# Antibody substitutions at the MI domain of eIF4G2

The target is the MI domain of human eukaryotic translation initiation factor 4 gamma 2: ELLKLTETVVTEYLNSGNANEAVNGVREMRAPKHFLPEMLSKVIILSLDRSDEDKEKASSLISLLKQEGIATSDNFMQAFLNVLDQCPKLEVDIPLVKSYLAQFAARAIISELVSISELAQPLE

The starting antibody Fv, numbered sequentially along each chain: VH: EVQLVQSGAEVKKPGSSVKVSCKASGYNALYIPIHWVRQAPGQGLEWIGEIIPHSATTKYNQKFKDRATLTVDKSTSTAYMELSSLRSEDTAVYYCARPLGFYLYEGFAVWGQGTLVTVSS VL: DIQMTQSPSSVSASVGDRVTITCKASQSVYDFFAWYQQKPGKSPKLLIYKTSTLASGVPSRFSDSGSGTDFTLTISSLQPEDFATYFCQQDESDTMTFGGGTKVEIK

Computed backbone of the complex, before any changes:
Amino acid sequence: ELLKLTETVVTEYLNSGNANEAVNGVREMRAPKHFLPEMLSKVIILSLDRSDEDKEKASSLISLLKQEGIATSDNFMQAFLNVLDQCPKLEVDIPLVKSYLAQFAARAIISELVSISELAQPLE
Amino acid sequence: EVQLVQSGAEVKKPGSSVKVSCKASGYNALYIPIHWVRQAPGQGLEWIGEIIPHSATTKYNQKFKDRATLTVDKSTSTAYMELSSLRSEDTAVYYCARPLGFYLYEGFAVWGQGTLVTVSS
Amino acid sequence: DIQMTQSPSSVSASVGDRVTITCKASQSVYDFFAWYQQKPGKSPKLLIYKTSTLASGVPSRFSDSGSGTDFTLTISSLQPEDFATYFCQQDESDTMTFGGGTKVEIK
Repeated sequence: ELLKLTETVVTEYLNSGNANEAVNGVREMRAPKHFLPEMLSKVIILSLDRSDEDKEKASSLISLLKQEGIATSDNFMQAFLNVLDQCPKLEVDIPLVKSYLAQFAARAIISELVSISELAQPLE
Repeated sequence: EVQLVQSGAEVKKPGSSVKVSCKASGYNALYIPIHWVRQAPGQGLEWIGEIIPHSATTKYNQKFKDRATLTVDKSTSTAYMELSSLRSEDTAVYYCARPLGFYLYEGFAVWGQGTLVTVSS
Repeated sequence: DIQMTQSPSSVSASVGDRVTITCKASQSVYDFFAWYQQKPGKSPKLLIYKTSTLASGVPSRFSDSGSGTDFTLTISSLQPEDFATYFCQQDESDTMTFGGGTKVEIK
């Protein structure tokens, strides 16, 4: 049920760009804290077959969720590593997935969601 | 694969503290929480808290918040649970446990072997 | 805290029997719910998580149904290695809680 709500909120956000509605939708889910890494994983995954602009929207939502105190840097790292672990499966339909993930990592560093050192250790 | 190996059994007097260790073998995920759960003899399971090794971020069951301390030594891949002001009702087997992957609500797929702590006068 | 109430506390059964165990949460835990098996002197073993997902290596005779507040573990044909104590767990709230356990004994 929370996965379906997440897909709805994220899809509407990627289509509309309305960040406030997206944040409100996430708050209304009242998702358990342990679900947050999966929620952020879905934000990334749902953007992968969309435009570069939509991928930037996805990164902006993740940064906003951290700014609003809903998600943490640990949650982003958990989500990012989760998606990275799925790359062999995802590459079947999305050949450039690793390049896209590198761009998500770069945007996360620039927005100060994570540090370079946090990303370097898991990527070894 | 990932294994959690705990320190040995301990016998303690009331009012003292105990520190149980949990070493991860093959452990390579600093962002997966290590949980601590105890089981009194003949009783069910009781969650004490969790710690994320990389950030040392902790969450505690309110029942234990004033007496339990969770720490981690990243260089040795070892988590610790310290329980202070021990009472006889703290006699239990103490387990460390964690999820297998980054879906943190997947339940505890990996458990340590347990550490019996006996509190007696 | 969310209270998890298991019933029955014990059941006597024979090999081949269908065994059902119930777990009721004091408020909705959605599908953030798991089952564990524990044998004497051993650590708990994860059987089912996210309500209906079997953990790796768990036989298909184990299943769960329900959602929200009412959950049922079923062992469709009890095997000798299934005599154990079973615990439910919720992971919806900040404090995880477990049921009191159900001991499955040989009849």

Every structure and binding outcome here comes from computation, with no experimental measurement behind it.

## Around target His34

The first mutant combines heavy-chain E50T/Y105D with light-chain M96Q, and its predicted affinity turns out slightly lower, so the starting design remains the reference. Heavy-chain Glu50 hydrogen-bonds to target His34, which threonine fails to do. Heavy-chain Tyr105 lies against target His34, Phe35 and Glu38 and hydrogen-bonds to Glu38, whereas aspartate puts a like charge beside that glutamate. Either change could hurt, but their effects cannot be separated here.

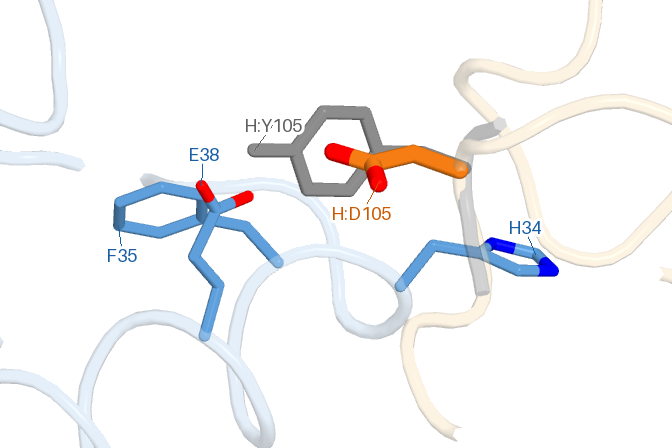
Heavy-chain Y105D beside target His34, Phe35 and Glu38, with the old side chain gray, the new one orange and target residues blue. Here and below, any dashes link polar atoms that lie close in one sampled model; the text counts only contacts that most of the models share.

Heavy-chain H35T, in CDR-H1, is predicted to leave binding about unchanged and is not kept. The histidine only grazes target His34, so threonine has little to lose. Heavy-chain Lys59 replaces heavy-chain Glu50 as a hydrogen-bond partner of His34, perhaps an even exchange.

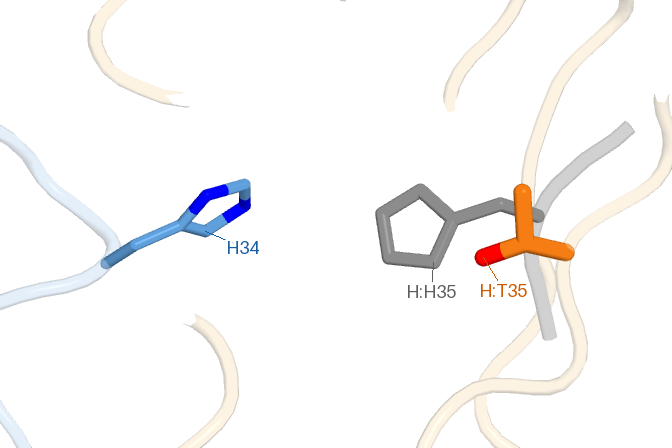
Heavy-chain H35T near target His34.

## CDR-H3 against the target helices

With heavy-chain L104Y, the modelled grip on the target loosens. Leucine rests against target His34 and Pro37. Tyrosine may be too bulky there, but the mutant cannot be placed reliably enough to tell.

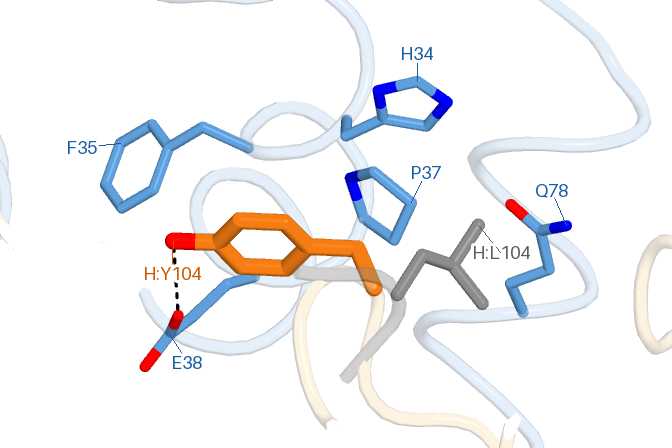
Heavy-chain L104Y with target His34, Phe35, Pro37, Glu38 and Gln78.

Predicted affinity following heavy-chain F102L is far lower. The phenylalanine ring covers target Gln78, Leu81 and Asn82 along one helix face. Leucine is also hydrophobic but lacks that broad, flat surface. This is a tentative explanation, since the mutant's pose is uncertain.

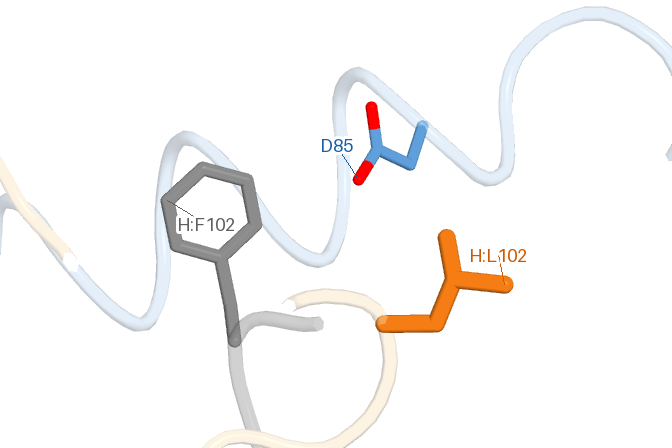
Heavy-chain F102L near target Asp85, with the old binder laid onto the new pose.

## The light-chain loops and neighbouring CDR-H3

Heavy-chain T57S with light-chain E92Y/M96L is predicted to strengthen binding, and this mutant becomes the reference. In CDR-L3, Tyr92 sits against target Pro32 as glutamate did, while Leu96 gives up a marginal contact with target His34. Heavy-chain position 57 still only brushes target Asp74. Aromatic rings pair well with proline, which may help, although no substitution can be credited alone.

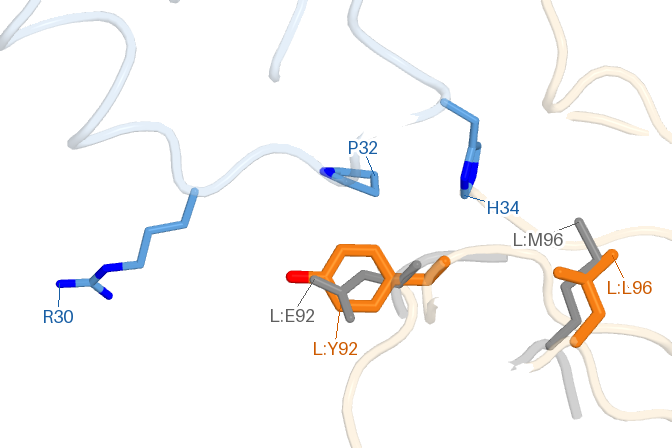
Light-chain E92Y/M96L with target Arg30, Pro32 and His34.

On this new reference, heavy-chain L104Y loosens the predicted grip. Tyrosine trades leucine's contact with target Pro37 for packing on His34 and hydrogen bonds to the backbone of target Lys33, His34 and Phe35. Meanwhile, heavy-chain Phe102 loses target Asn82, and two hydrogen bonds elsewhere disappear. The new bonds apparently do not repay the disruption.

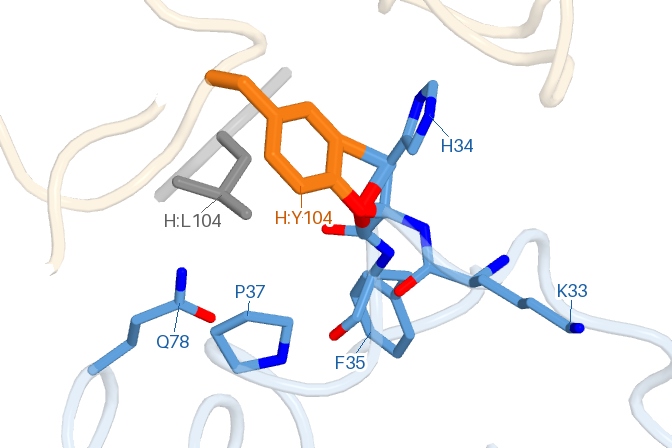
Heavy-chain L104Y with target Lys33, His34, Phe35, Pro37 and Gln78.

Computed affinity following heavy-chain Y103N is higher, and the substitution is carried forward. Tyrosine touches target Glu38, Ser41 and Asn82 and hydrogen-bonds to Asn82 and Gln86. Asparagine keeps only the bond to Asn82. The contacts do not explain the gain, though a smaller polar residue may be easier for CDR-H3 to accommodate.

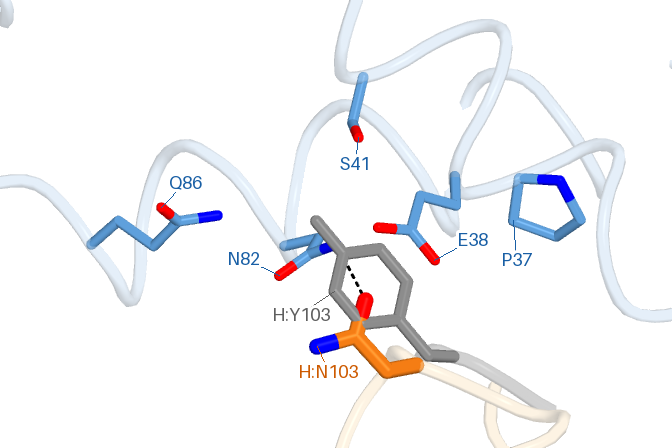
Heavy-chain Y103N with target Pro37, Glu38, Ser41, Asn82 and Gln86.

Light-chain F32T, in CDR-L1, is predicted to strengthen binding and joins the reference. Phenylalanine packs against target Leu2, Pro32 and Phe35, whereas threonine just reaches the first two. Losing hydrophobic contact usually carries a cost, so the reason for this improvement is unclear.

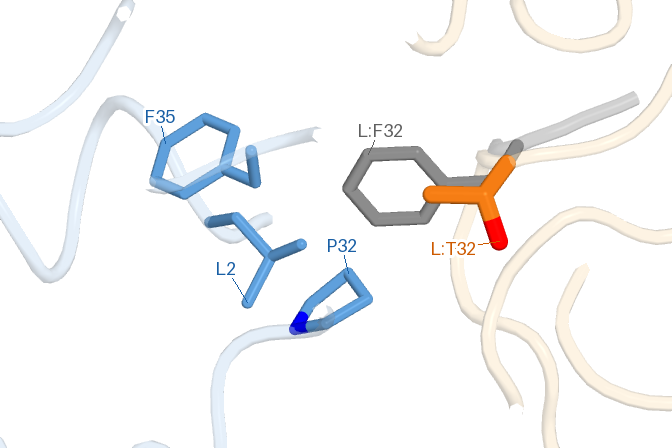
Light-chain F32T with target Leu2, Pro32 and Phe35.

The modelled grip of the light-chain D94Y mutant loosens slightly. This CDR-L3 position hydrogen-bonds to target Lys33 through its backbone, so the bond survives the swap. Removing a negative charge near that lysine may account for the small penalty.

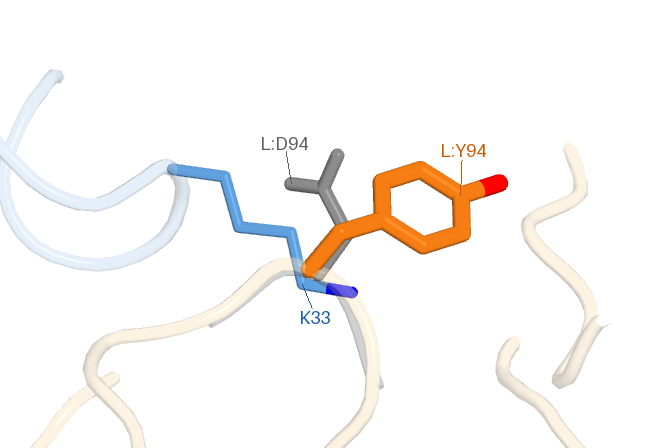
Light-chain D94Y beside target Lys33.

## CDR-H2 and the patch around target Lys33

Predicted affinity following heavy-chain I52Y turns out lower. Both side chains lie against target Asp74, but the mutant loses two links to target Lys33: a salt bridge from heavy-chain Glu50 and the backbone hydrogen bond from light-chain Asp94. With CDR-H1 gaining contacts elsewhere, the larger ring may be shifting how the antibody sits.

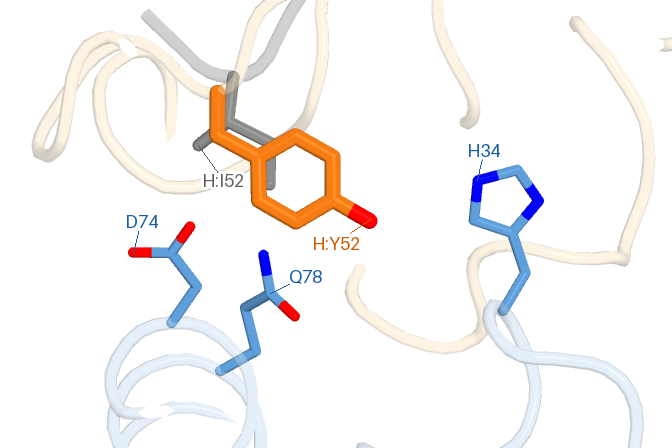
Heavy-chain I52Y with target His34, Asp74 and Gln78.

Light-chain L96D is predicted to weaken binding greatly. Leucine skims target Lys33 and His34, while aspartate skims only Lys33 and forms no salt bridge. Heavy-chain Leu104 and Tyr105 lose their packing on target Pro37 and His34, respectively. An unpaired charge where the two antibody chains meet could plausibly unsettle CDR-H3.

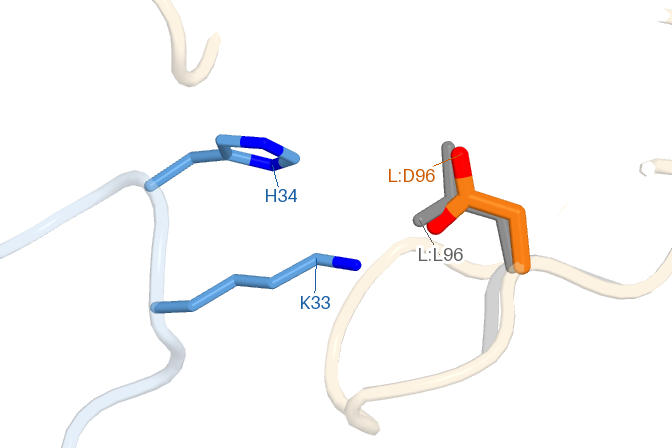
Light-chain L96D with target Lys33 and His34.

With heavy-chain E50Q, the computed grip loosens sharply. In the current reference, Glu50 forms a salt bridge with target Lys33 and a hydrogen bond with His34. Glutamine, similar in size but neutral, holds neither, suggesting that the charge matters. The milder loss in the mutant containing E50T involves other substitutions and a reference without that salt bridge.

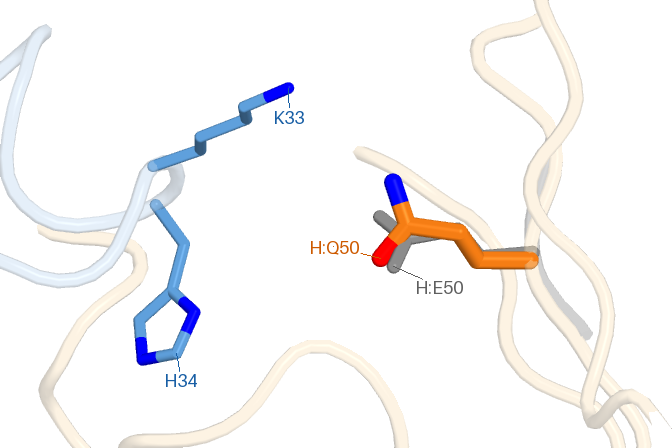
Heavy-chain E50Q with target Lys33 and His34.

Predicted affinity following heavy-chain H54G is higher, making this mutant the reference. Histidine has only glancing contact with target Glu118 and Gln121, and glycine only with Gln121. No new contact explains the gain, but glycine's backbone freedom may suit this turn of CDR-H2.

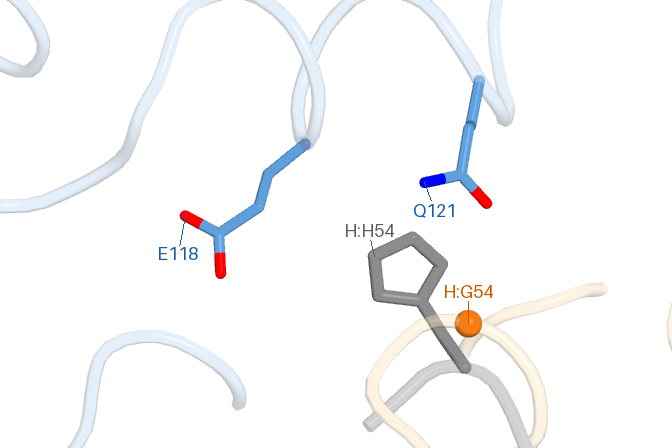
Heavy-chain H54G with target Glu118 and Gln121.

Heavy-chain I52S is predicted to weaken binding. Serine hardly reaches target Asp74, against which isoleucine packs, and heavy-chain Leu30 loses contact with target Gln121. Together with I52Y, this suggests that the position suits a medium-sized hydrophobic side chain.

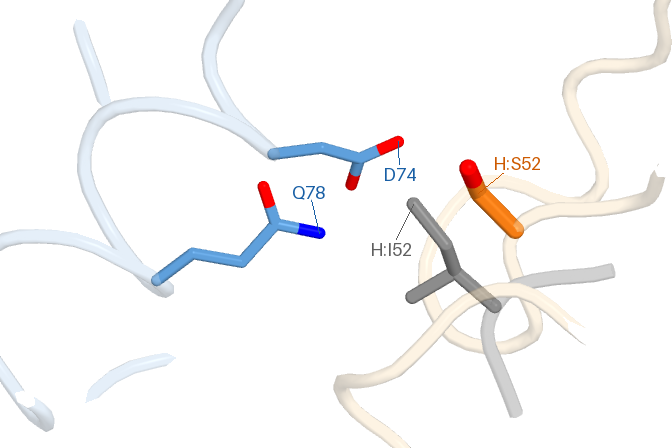
Heavy-chain I52S with target Asp74 and Gln78.

## The hydrophobic residues of CDR-H3

Made on the current reference, heavy-chain L104Y greatly loosens the modelled grip. Leucine contacts target His34 and Pro37, whereas tyrosine spreads over Pro32, His34, Phe35 and Glu38. Heavy-chain Tyr105 loses its packing on His34 and Phe35, and heavy-chain Glu50 its hydrogen bond to His34. The new ring seems to compete with its neighbour for the same surface.

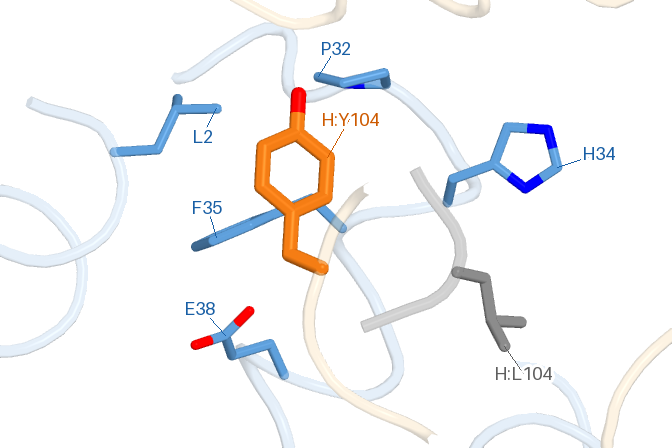
Heavy-chain L104Y with target Leu2, Pro32, His34, Phe35 and Glu38, with the old binder laid onto the new pose.

Computed affinity following heavy-chain F102V turns out far lower. Valine touches target Asp85 and leaves phenylalanine's patch of Gln78, Leu81 and Asn82. Since leucine also fares badly here, hydrophobicity alone appears insufficient, and the ring's size and shape probably matter.

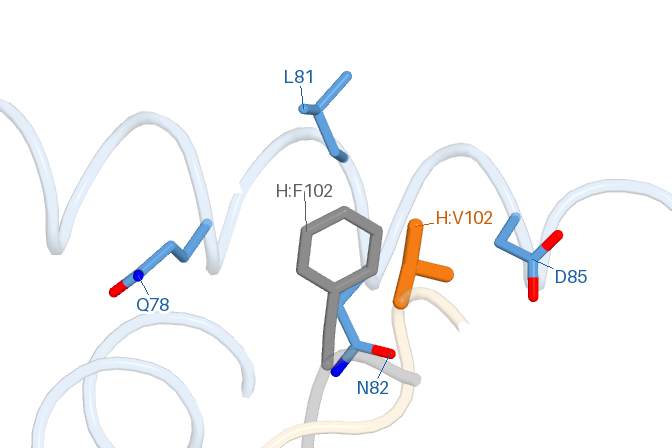
Heavy-chain F102V with target Gln78, Leu81, Asn82 and Asp85.

## The interface as a whole

The best design carries heavy-chain H54G/T57S/Y103N and light-chain F32T/E92Y/M96L. It is predicted to bind far better than the starting design, and its interface is modelled with confidence.

Its sequence is: VH: EVQLVQSGAEVKKPGSSVKVSCKASGYNALYIPIHWVRQAPGQGLEWIGEIIPGSASTKYNQKFKDRATLTVDKSTSTAYMELSSLRSEDTAVYYCARPLGFNLYEGFAVWGQGTLVTVSS VL: DIQMTQSPSSVSASVGDRVTITCKASQSVYDTFAWYQQKPGKSPKLLIYKTSTLASGVPSRFSDSGSGTDFTLTISSLQPEDFATYFCQQDYSDTLTFGGGTKVEIK

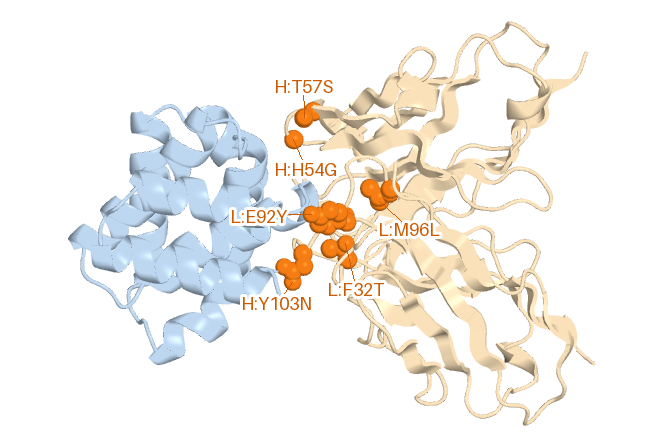
The whole final complex, with the target pale blue, the binder pale orange and side chains that differ from the start as orange spheres.

The predictions favor a binder that holds two patches. Around target His34, they favor an acidic Glu50, a compact hydrophobic Leu104 and probably an aromatic Tyr105, all heavy-chain. Light-chain Asp91 also hydrogen-bonds to His34, and light-chain Tyr92 covers target Pro32 and bonds to the backbone of target Arg30, though neither is tested alone.

Across target Asp74 to Asn82, they favor an aromatic ring at heavy-chain 102 and a medium-sized hydrophobic residue at heavy-chain 52. Heavy-chain Tyr31 adds packing on target Met77 and Leu81, while heavy-chain Ser55 and Ser57 hydrogen-bond to Asp74.

Smaller residues are preferred at heavy-chain 54 and 103 and light-chain 32, even at the expense of contacts. The substitutions to avoid, on these predictions, put tyrosine at heavy-chain 104, remove the ring at heavy-chain 102, markedly enlarge or shrink heavy-chain 52, neutralize heavy-chain Glu50, or bring a negative charge to light-chain 96.